The target is a TetR-like C-terminal domain-containing protein from Peptoniphilaceae. Its site is a largely helical surface, with hydrophobic side chains bordered by charged ones.

Target sequence: MAAKFILDNKKVVKHMYESDYKVELEKYIFSISGEIMKKYVRRVAVDTKAQEIDITLIAYFYQCALSSSLIQWVATDMKTDPKAITRRIGELMDGNILLSLKRSENLEKFTQNFEIE

Starting minibinder, 84 residues: EEEEEEEDEEIKEAAKEIMELVKEGDLDEGLKVATKAAKNPDNRPILLRYLDELQDEVIDSDDPDNFELFLSITFLLVAIIIFA

Folding the sequences together gives this model.
Amino acid sequence: MAAKFILDNKKVVKHMYESDYKVELEKYIFSISGEIMKKYVRRVAVDTKAQEIDITLIAYFYQCALSSSLIQWVATDMKTDPKAITRRIGELMDGNILLSLKRSENLEKFTQNFEIE
Amino acid sequence: EEEEEEEDEEIKEAAKEIMELVKEGDLDEGLKVATKAAKNPDNRPILLRYLDELQDEVIDSDDPDNFELFLSITFLLVAIIIFA
């Protein structure tokens, strides 16, 4: 019962190292990264007049970067210590999402259709 | 009678400890505390909920663009979901 529940859509168990579940794991990490990035970017955007499509584009761009970073970390069996990397990325990227959202206020309206999966 | 409240407070205190370690830049130590707290499978959903609430607090803070802290909490959540 508990093992079946753990293997639900939202939970991935990596005890079968050479199974065919790699694609499902990567899809799960990508999906989580997307939800988390949307929350973060929308919160940063609250006091801005950023265009809605740009909020979506920024969140998607960072979702791709975040998911790739997480996938690589998982692929090393979480043995790589991410502390130094997250600190340096933080030093480089702090405030950059807000800066991007502020740029959106002054850009021409983006009128292309964009669907994110 | 007080033991049930102490257990909930113990998990809540573990989540606070993890957050403080991550705020200090000690993601590795935060991962160790999280892994220890998550050894009991019954604690995993509870710990995940508290950590998700703490992430929301970081996102809702007066300085919401603290990207380093956001990244660190995200790595913790994924680790607990996958291997805690």

All structures and binding changes here are computational predictions, not observations. Mutations always belong to the binder, and each candidate is built on the running best, initially the starting design.

## Candidate 1

Problem: Binder Ile59 packs on target Lys39, Tyr40 and Arg43, Phe67 on Tyr40, Met93 and Ile97, and Glu68 on Arg87. With Ile59Phe, Ser61Asp, Phe67Met and Glu68Asp, does the binder hold on differently?

Solution: Yes, its predicted hold weakens. No reliable pose emerges to explain why.

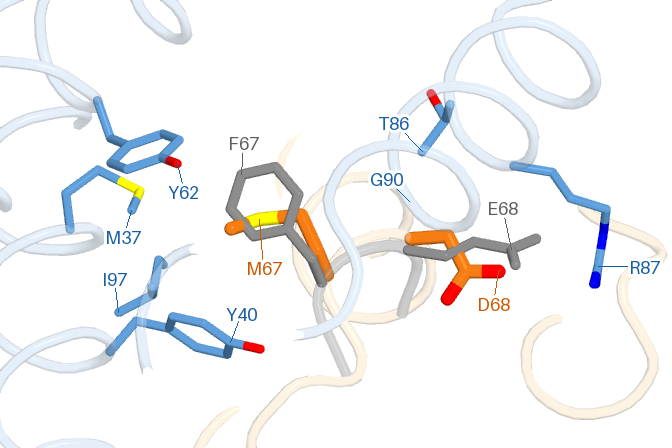
Phe67Met and Glu68Asp appear near target Tyr40 and Arg87, with old side chains gray, new ones orange and target residues blue. In every panel, a dashed line is a polar contact in that particular model; the text counts only contacts that most of the models share.

## Candidate 2

Problem: Binder Phe75 rests against target Leu70, Trp73, Pro82 and Thr86. Would a variant with Glu24Gln, Phe67Leu, Glu68Asp and Phe75Val be preferred?

Solution: No, the running best is predicted to bind better. Placement is uncertain, but losing two aromatic rings may leave hydrophobic surface uncovered.

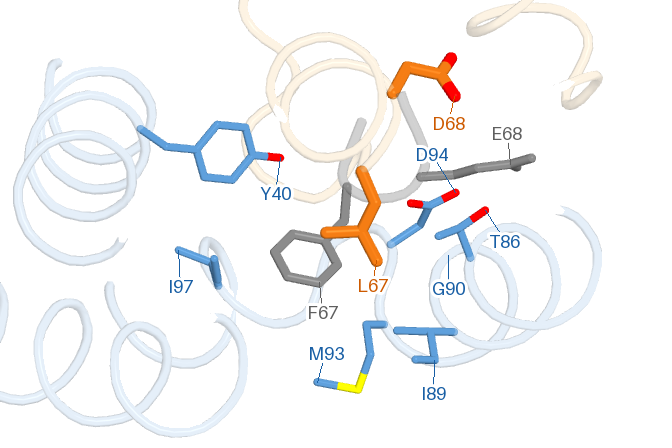
Phe67Leu and Glu68Asp are overlaid on the earlier pose, near target Tyr40 and Met93.

## Candidate 3

Problem: Binder Asp26 pairs with target Lys83, Thr74 touches Ile36 and Leu66, and Ile81 touches Tyr28. What happens with Asp26Glu, Glu68Asp, Thr74Leu and Ile81Trp?

Solution: Predicted binding deteriorates, with no dependable pose. The larger leucine and tryptophan may crowd the interface.

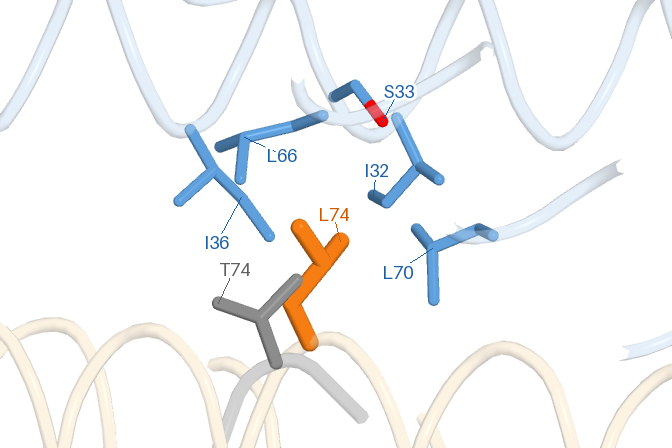
Thr74Leu is shown near target Ile36 and Leu66.

## Candidate 4

Problem: Binder Asp28 lies near target Asp81. Would Asp28Asn be a step backward?

Solution: No, it is a predicted step forward, and becomes the running best. Asn28 hydrogen-bonds to target Asp81, so the neutral amide probably turns repulsion between two acids into attraction.

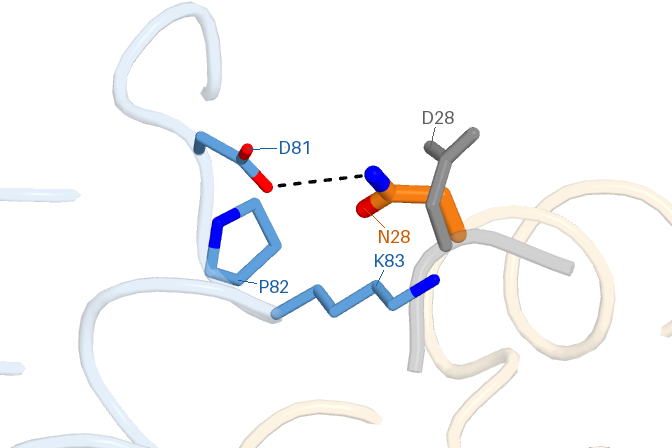
Asp28Asn is shown beside target Asp81.

## Candidate 5

Problem: Binder Leu31 touches target Trp73, Asp56 pairs with Lys39, and Phe67 packs on Tyr40 and Met93. True or false: Leu31Ser, Asp56Ser, Phe67Leu and Phe83Tyr together strengthen binding.

Solution: False; predicted binding weakens. Leu67 retains packing and Tyr83 reaches target Met78, but the Lys39 salt bridge becomes a hydrogen bond and binder Asn28 loses Asp81. Those polar losses may be responsible.

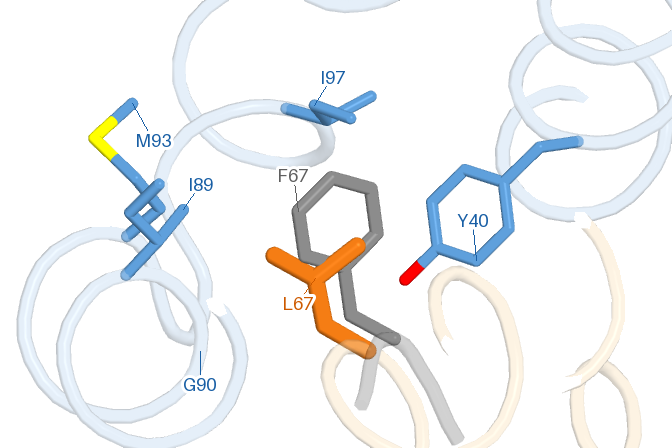
Phe67Leu is shown near target Tyr40 and Met93.

## Candidate 6

Problem: Binder Phe70 covers target Ile36, Met37 and Tyr40, while Leu71 touches Thr86 and Ile89. Do Phe70Tyr, Leu71Gln, Phe75Ala and Leu77Phe weaken the interaction?

Solution: Yes, greatly, in the prediction, and no trustworthy pose remains. Adding polar groups while removing the Phe75 ring plausibly undermines hydrophobic packing.

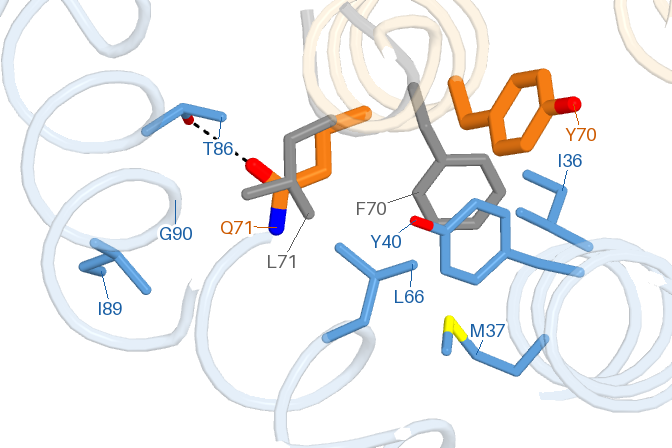
Phe70Tyr and Leu71Gln appear near target Met37 and Ile89.

## Candidate 7

Problem: Binder Asp62 pairs with target Arg43, Val78 touches Ile29 and Leu70, and Ala79 touches Trp73 and Met78. Do Leu31Ile, Asp62Leu, Val78Ile and Ala79Glu change the hold?

Solution: Yes, the modelled hold is far weaker and the placement unclear. Burying glutamate against nonpolar residues is one possible cost.

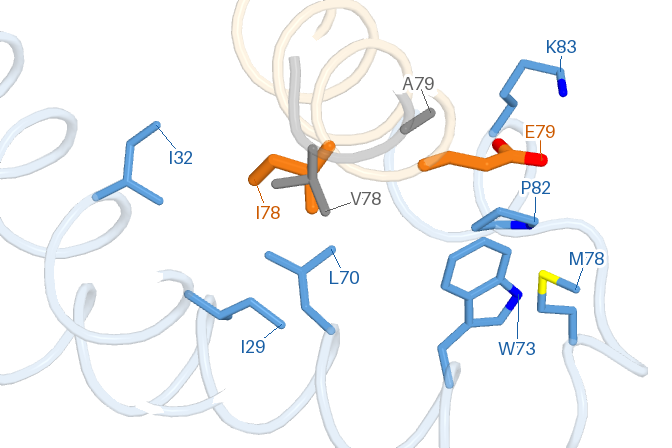
Val78Ile and Ala79Glu appear near target Leu70 and Trp73.

## Candidate 8

Problem: Binder Asp60 forms a salt bridge and a backbone hydrogen bond with target Arg43. Would Asp60Asn be preferred?

Solution: No; neither is predicted to bind better, so the running best stays. Asn60 keeps the backbone bond and replaces the salt bridge with a hydrogen bond, suggesting the charge is dispensable.

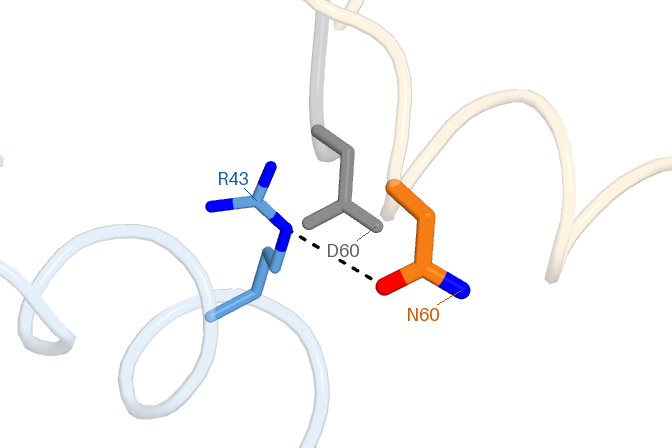
Asp60Asn is shown beside target Arg43.

## Candidate 9

Problem: Binder Ile59 sits against target Lys39, Tyr40 and Arg43. What happens with Ile59Trp?

Solution: Predicted binding deteriorates sharply, leaving no credible pose. The indole ring is probably too bulky here.

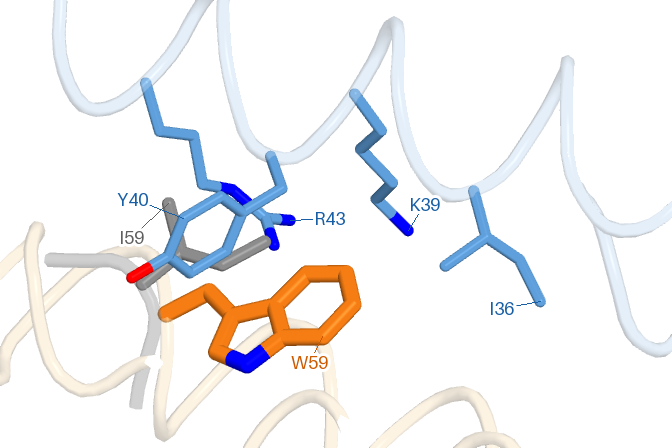
Ile59Trp is shown near target Lys39, Tyr40 and Arg43.

## Candidate 10

Problem: Binder Leu27 touches target Pro82 and Lys83, while Asp60 and Asp62 pair with Arg43. Would Leu27Phe, Asp60Ile, Asp62Arg and Phe70Leu be a step backward?

Solution: No, the prediction is more like standing still, and the running best stays. The pose shifts and both salt bridges go, but Phe27 reaches target Trp73 and Leu70 keeps Ile36 and Tyr40. Gains may offset losses.

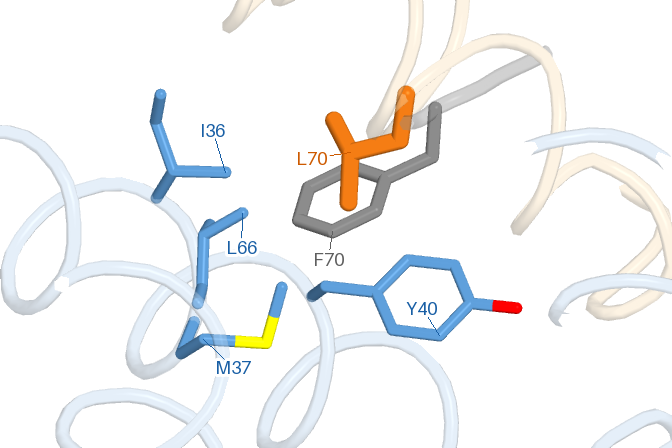
Phe70Leu is shown near target Ile36 and Tyr40.

## Candidate 11

Problem: Binder Glu68 forms a salt bridge with target Arg87, and Val78 touches Ile29 and Leu70. True or false: Asp56Glu, Asp60Ser, Glu68Pro and Val78Leu strengthen binding.

Solution: False; computed binding gets weaker. Glu56 still pairs with target Lys39, and Leu78 packs on Ile32, Leu66 and Leu70. Pro68, however, loses the Arg87 salt bridge and may strain its helix.

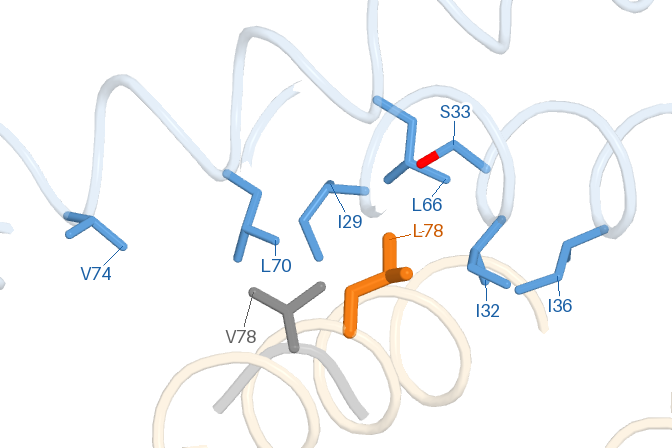
Val78Leu is shown near target Ile32, Leu66 and Leu70.

## Candidate 12

Problem: Binder Asn66 hydrogen-bonds to target Tyr40, and Ile82 touches Leu25, Val74 and Met78. Do Asn66Phe, Phe67Tyr, Ala79Tyr and Ile82Val weaken the interaction?

Solution: Yes, severely, by prediction. No pose is convincing; new rings replacing the small Asn66 and Ala79 may not fit.

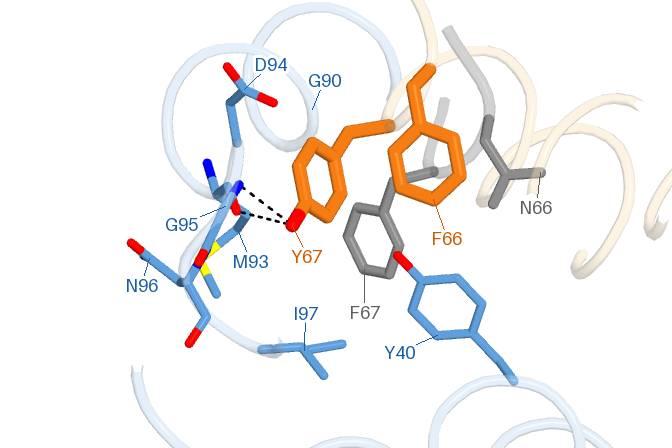
Phe67Tyr and Asn66Phe appear near target Tyr40 and Met93.

## Candidate 13

Problem: Binder Gly25 makes a backbone hydrogen bond to target Lys83, and Gln55 grazes Ile36. Do Gly25Ser, Gln55Lys, Ile59Leu and Phe70Leu change the hold?

Solution: Not really; predicted binding is level, and nothing is adopted. Lys55 gains a salt bridge to target Glu35, perhaps compensating as Ser25 loses its bond and both leucines pack less widely.

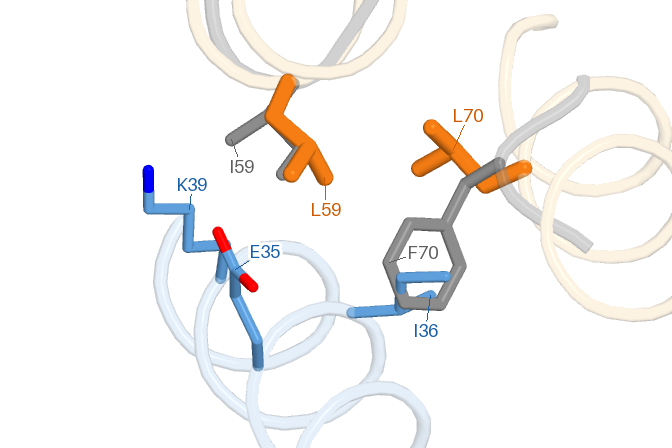
Ile59Leu and Phe70Leu appear near target Ile36 and Lys39, with the old binder overlaid on the new pose.

## Candidate 14

Problem: Binder Phe67 packs on target Tyr40 and Met93. Would Phe67Glu be preferred?

Solution: No, the running best is predicted to bind far better. The variant cannot be placed reliably, probably because this hydrophobic patch cannot accommodate a carboxylate.

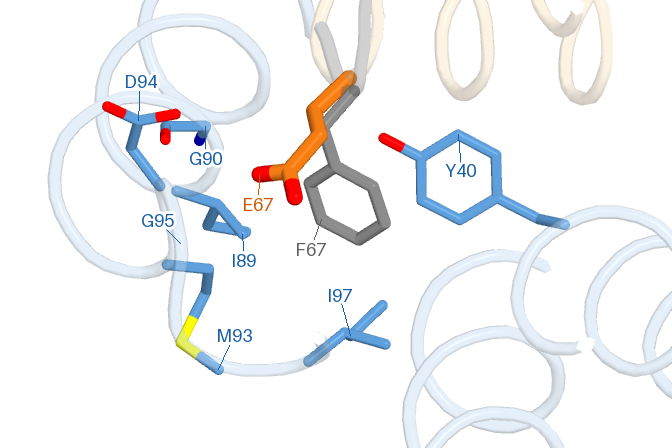
Phe67Glu is shown near target Tyr40, Met93 and Asp94.

## Candidate 15

Problem: Binder Phe70, Ala79 and Ile81 contact target residues including Met37, Trp73 and Tyr28, respectively. What happens with Phe70Trp, Leu77Glu, Ala79Leu and Ile81Tyr?

Solution: Computed binding falls steeply, without a settled pose. Enlarging three contact residues may overfill the interface.

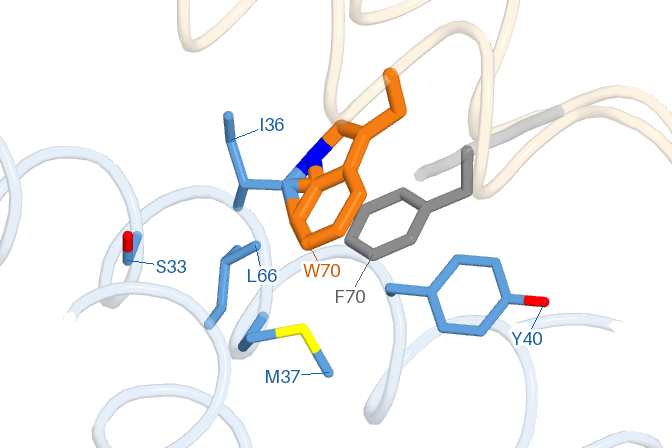
Phe70Trp is shown near target Ile36, Met37 and Tyr40.

## Candidate 16

Problem: Binder Asp65 has no steady contact, while Phe70 covers target Ile36, Met37 and Tyr40. Would Asp60Asn, Asp65Gly, Phe70Ile and Ala79Ser be a step backward?

Solution: No, they are a large predicted step forward, giving a new running best. Gly65 and binder Ser61 gain backbone hydrogen bonds to target Tyr40 and Arg43. Ile70 keeps only Tyr40, while Asn60 and Ser79 make marginal contact. The loop may settle better, though no single mutation can be credited.

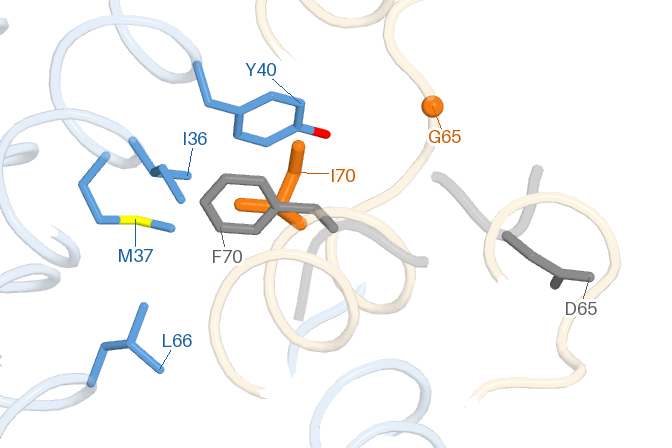
Phe70Ile and Asp65Gly appear near target Tyr40.

## Candidate 17

Problem: Binder Ser61 bonds to target Arg43, Glu68 pairs with Arg87, and Thr74 touches Ile36, Leu66 and Leu70. True or false: Ser61Asn, Glu68Asp, Ile70Val and Thr74Ile strengthen binding.

Solution: False; predicted binding is much weaker. Val70 keeps target Tyr40, but Asn61 loses its bond, the shorter Asp68 misses Arg87, and Ile74 leaves both leucines. These losses probably add up.

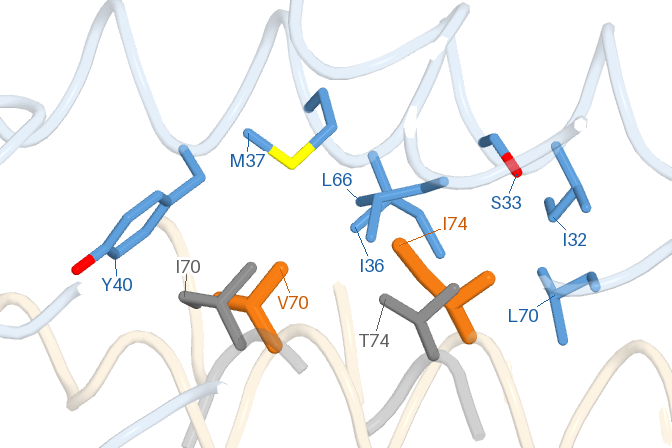
Thr74Ile and Ile70Val appear near target Ile36 and Tyr40.

## Candidate 18

Problem: Binder Pro64 packs on target Tyr40 and Arg43, while Gly65 bonds to Tyr40 and Asn66 grazes it. Do Glu5Lys, Pro64Ile, Gly65Pro and Asn66Ser weaken the interaction?

Solution: No, the modelled interaction tightens, and this becomes the running best. Ile64 packs on target Arg43 and Val44, and Pro65 adds packing on Tyr40 while keeping the backbone bond. Lys5 and Ser66 make little or no contact, so a closer-fitting loop seems the likely reason.

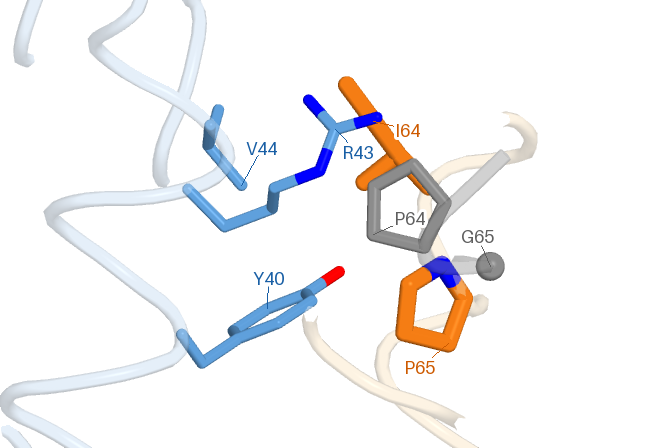
Pro64Ile and Gly65Pro appear near target Tyr40, Arg43 and Val44.

## Candidate 19

Problem: Binder Leu71 touches target Leu66, Thr86 and Ile89, Leu77 touches Ile32, Ile81 touches Tyr28, and Ile82 touches Val74 and Met78. Do Leu71Val, Leu77Asn, Ile81Val and Ile82Val change the hold?

Solution: Yes, the predicted hold improves, and all four are kept. Asn77 makes only glancing contact, but the valines retain most partners and Val82 adds target Leu25. Smaller side chains may let the helix seat better.

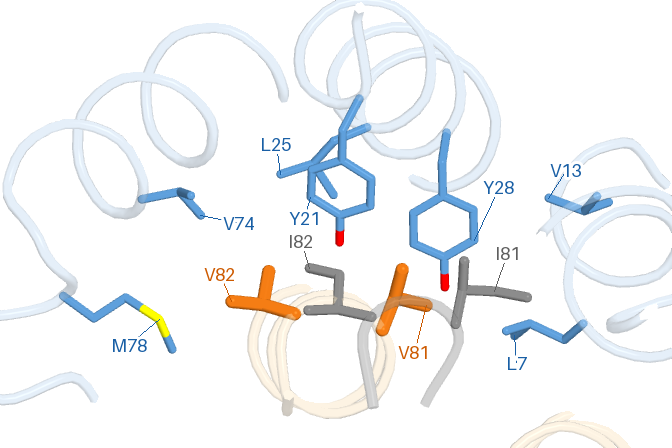
Ile82Val and Ile81Val appear near target Leu25, Tyr28 and Met78.

## What the target wants

The best design combines the mutations of candidates 4, 16, 18 and 19, and is predicted to bind far better than the start.

Final sequence: EEEEKEEDEEIKEAAKEIMELVKEGDLNEGLKVATKAAKNPDNRPILLRYLDELQDEVINSDDIPSFELIVSITFLNVSIVVFA

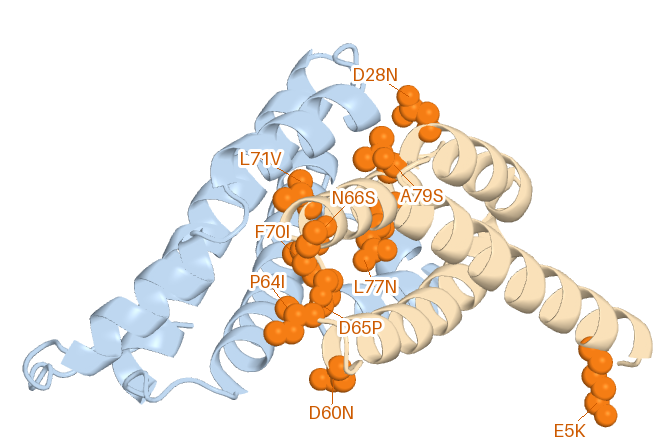
The final complex shows the target in pale blue, the binder in pale orange and changed side chains as orange spheres.

The predictions favor a largely hydrophobic face on the binder's last helix. Phe67 covers target Tyr40, Met93 and Ile97, and Phe75 covers Leu70 and Trp73. Compact side chains suit the other packing positions: Ile70, Val71, Thr74, Val78, Val81 and Val82, though these were only varied in groups.

At the edges, the predictions favor neutral Asn28 opposite target Asp81, and acids at binder positions 26, 56 and 68 that reach target Lys83, Lys39 and Arg87. Binder Ile59 and the following loop, including Ile64 and Pro65, fit around target Tyr40 and Arg43 through packing and backbone hydrogen bonds.

The clearest things to avoid are acids at binder positions 28 and 67 and tryptophan at 59. More tentatively, the predictions disfavor replacing Phe75 with a small residue, shortening Glu68, or adding bulk at 74, 79 and 81.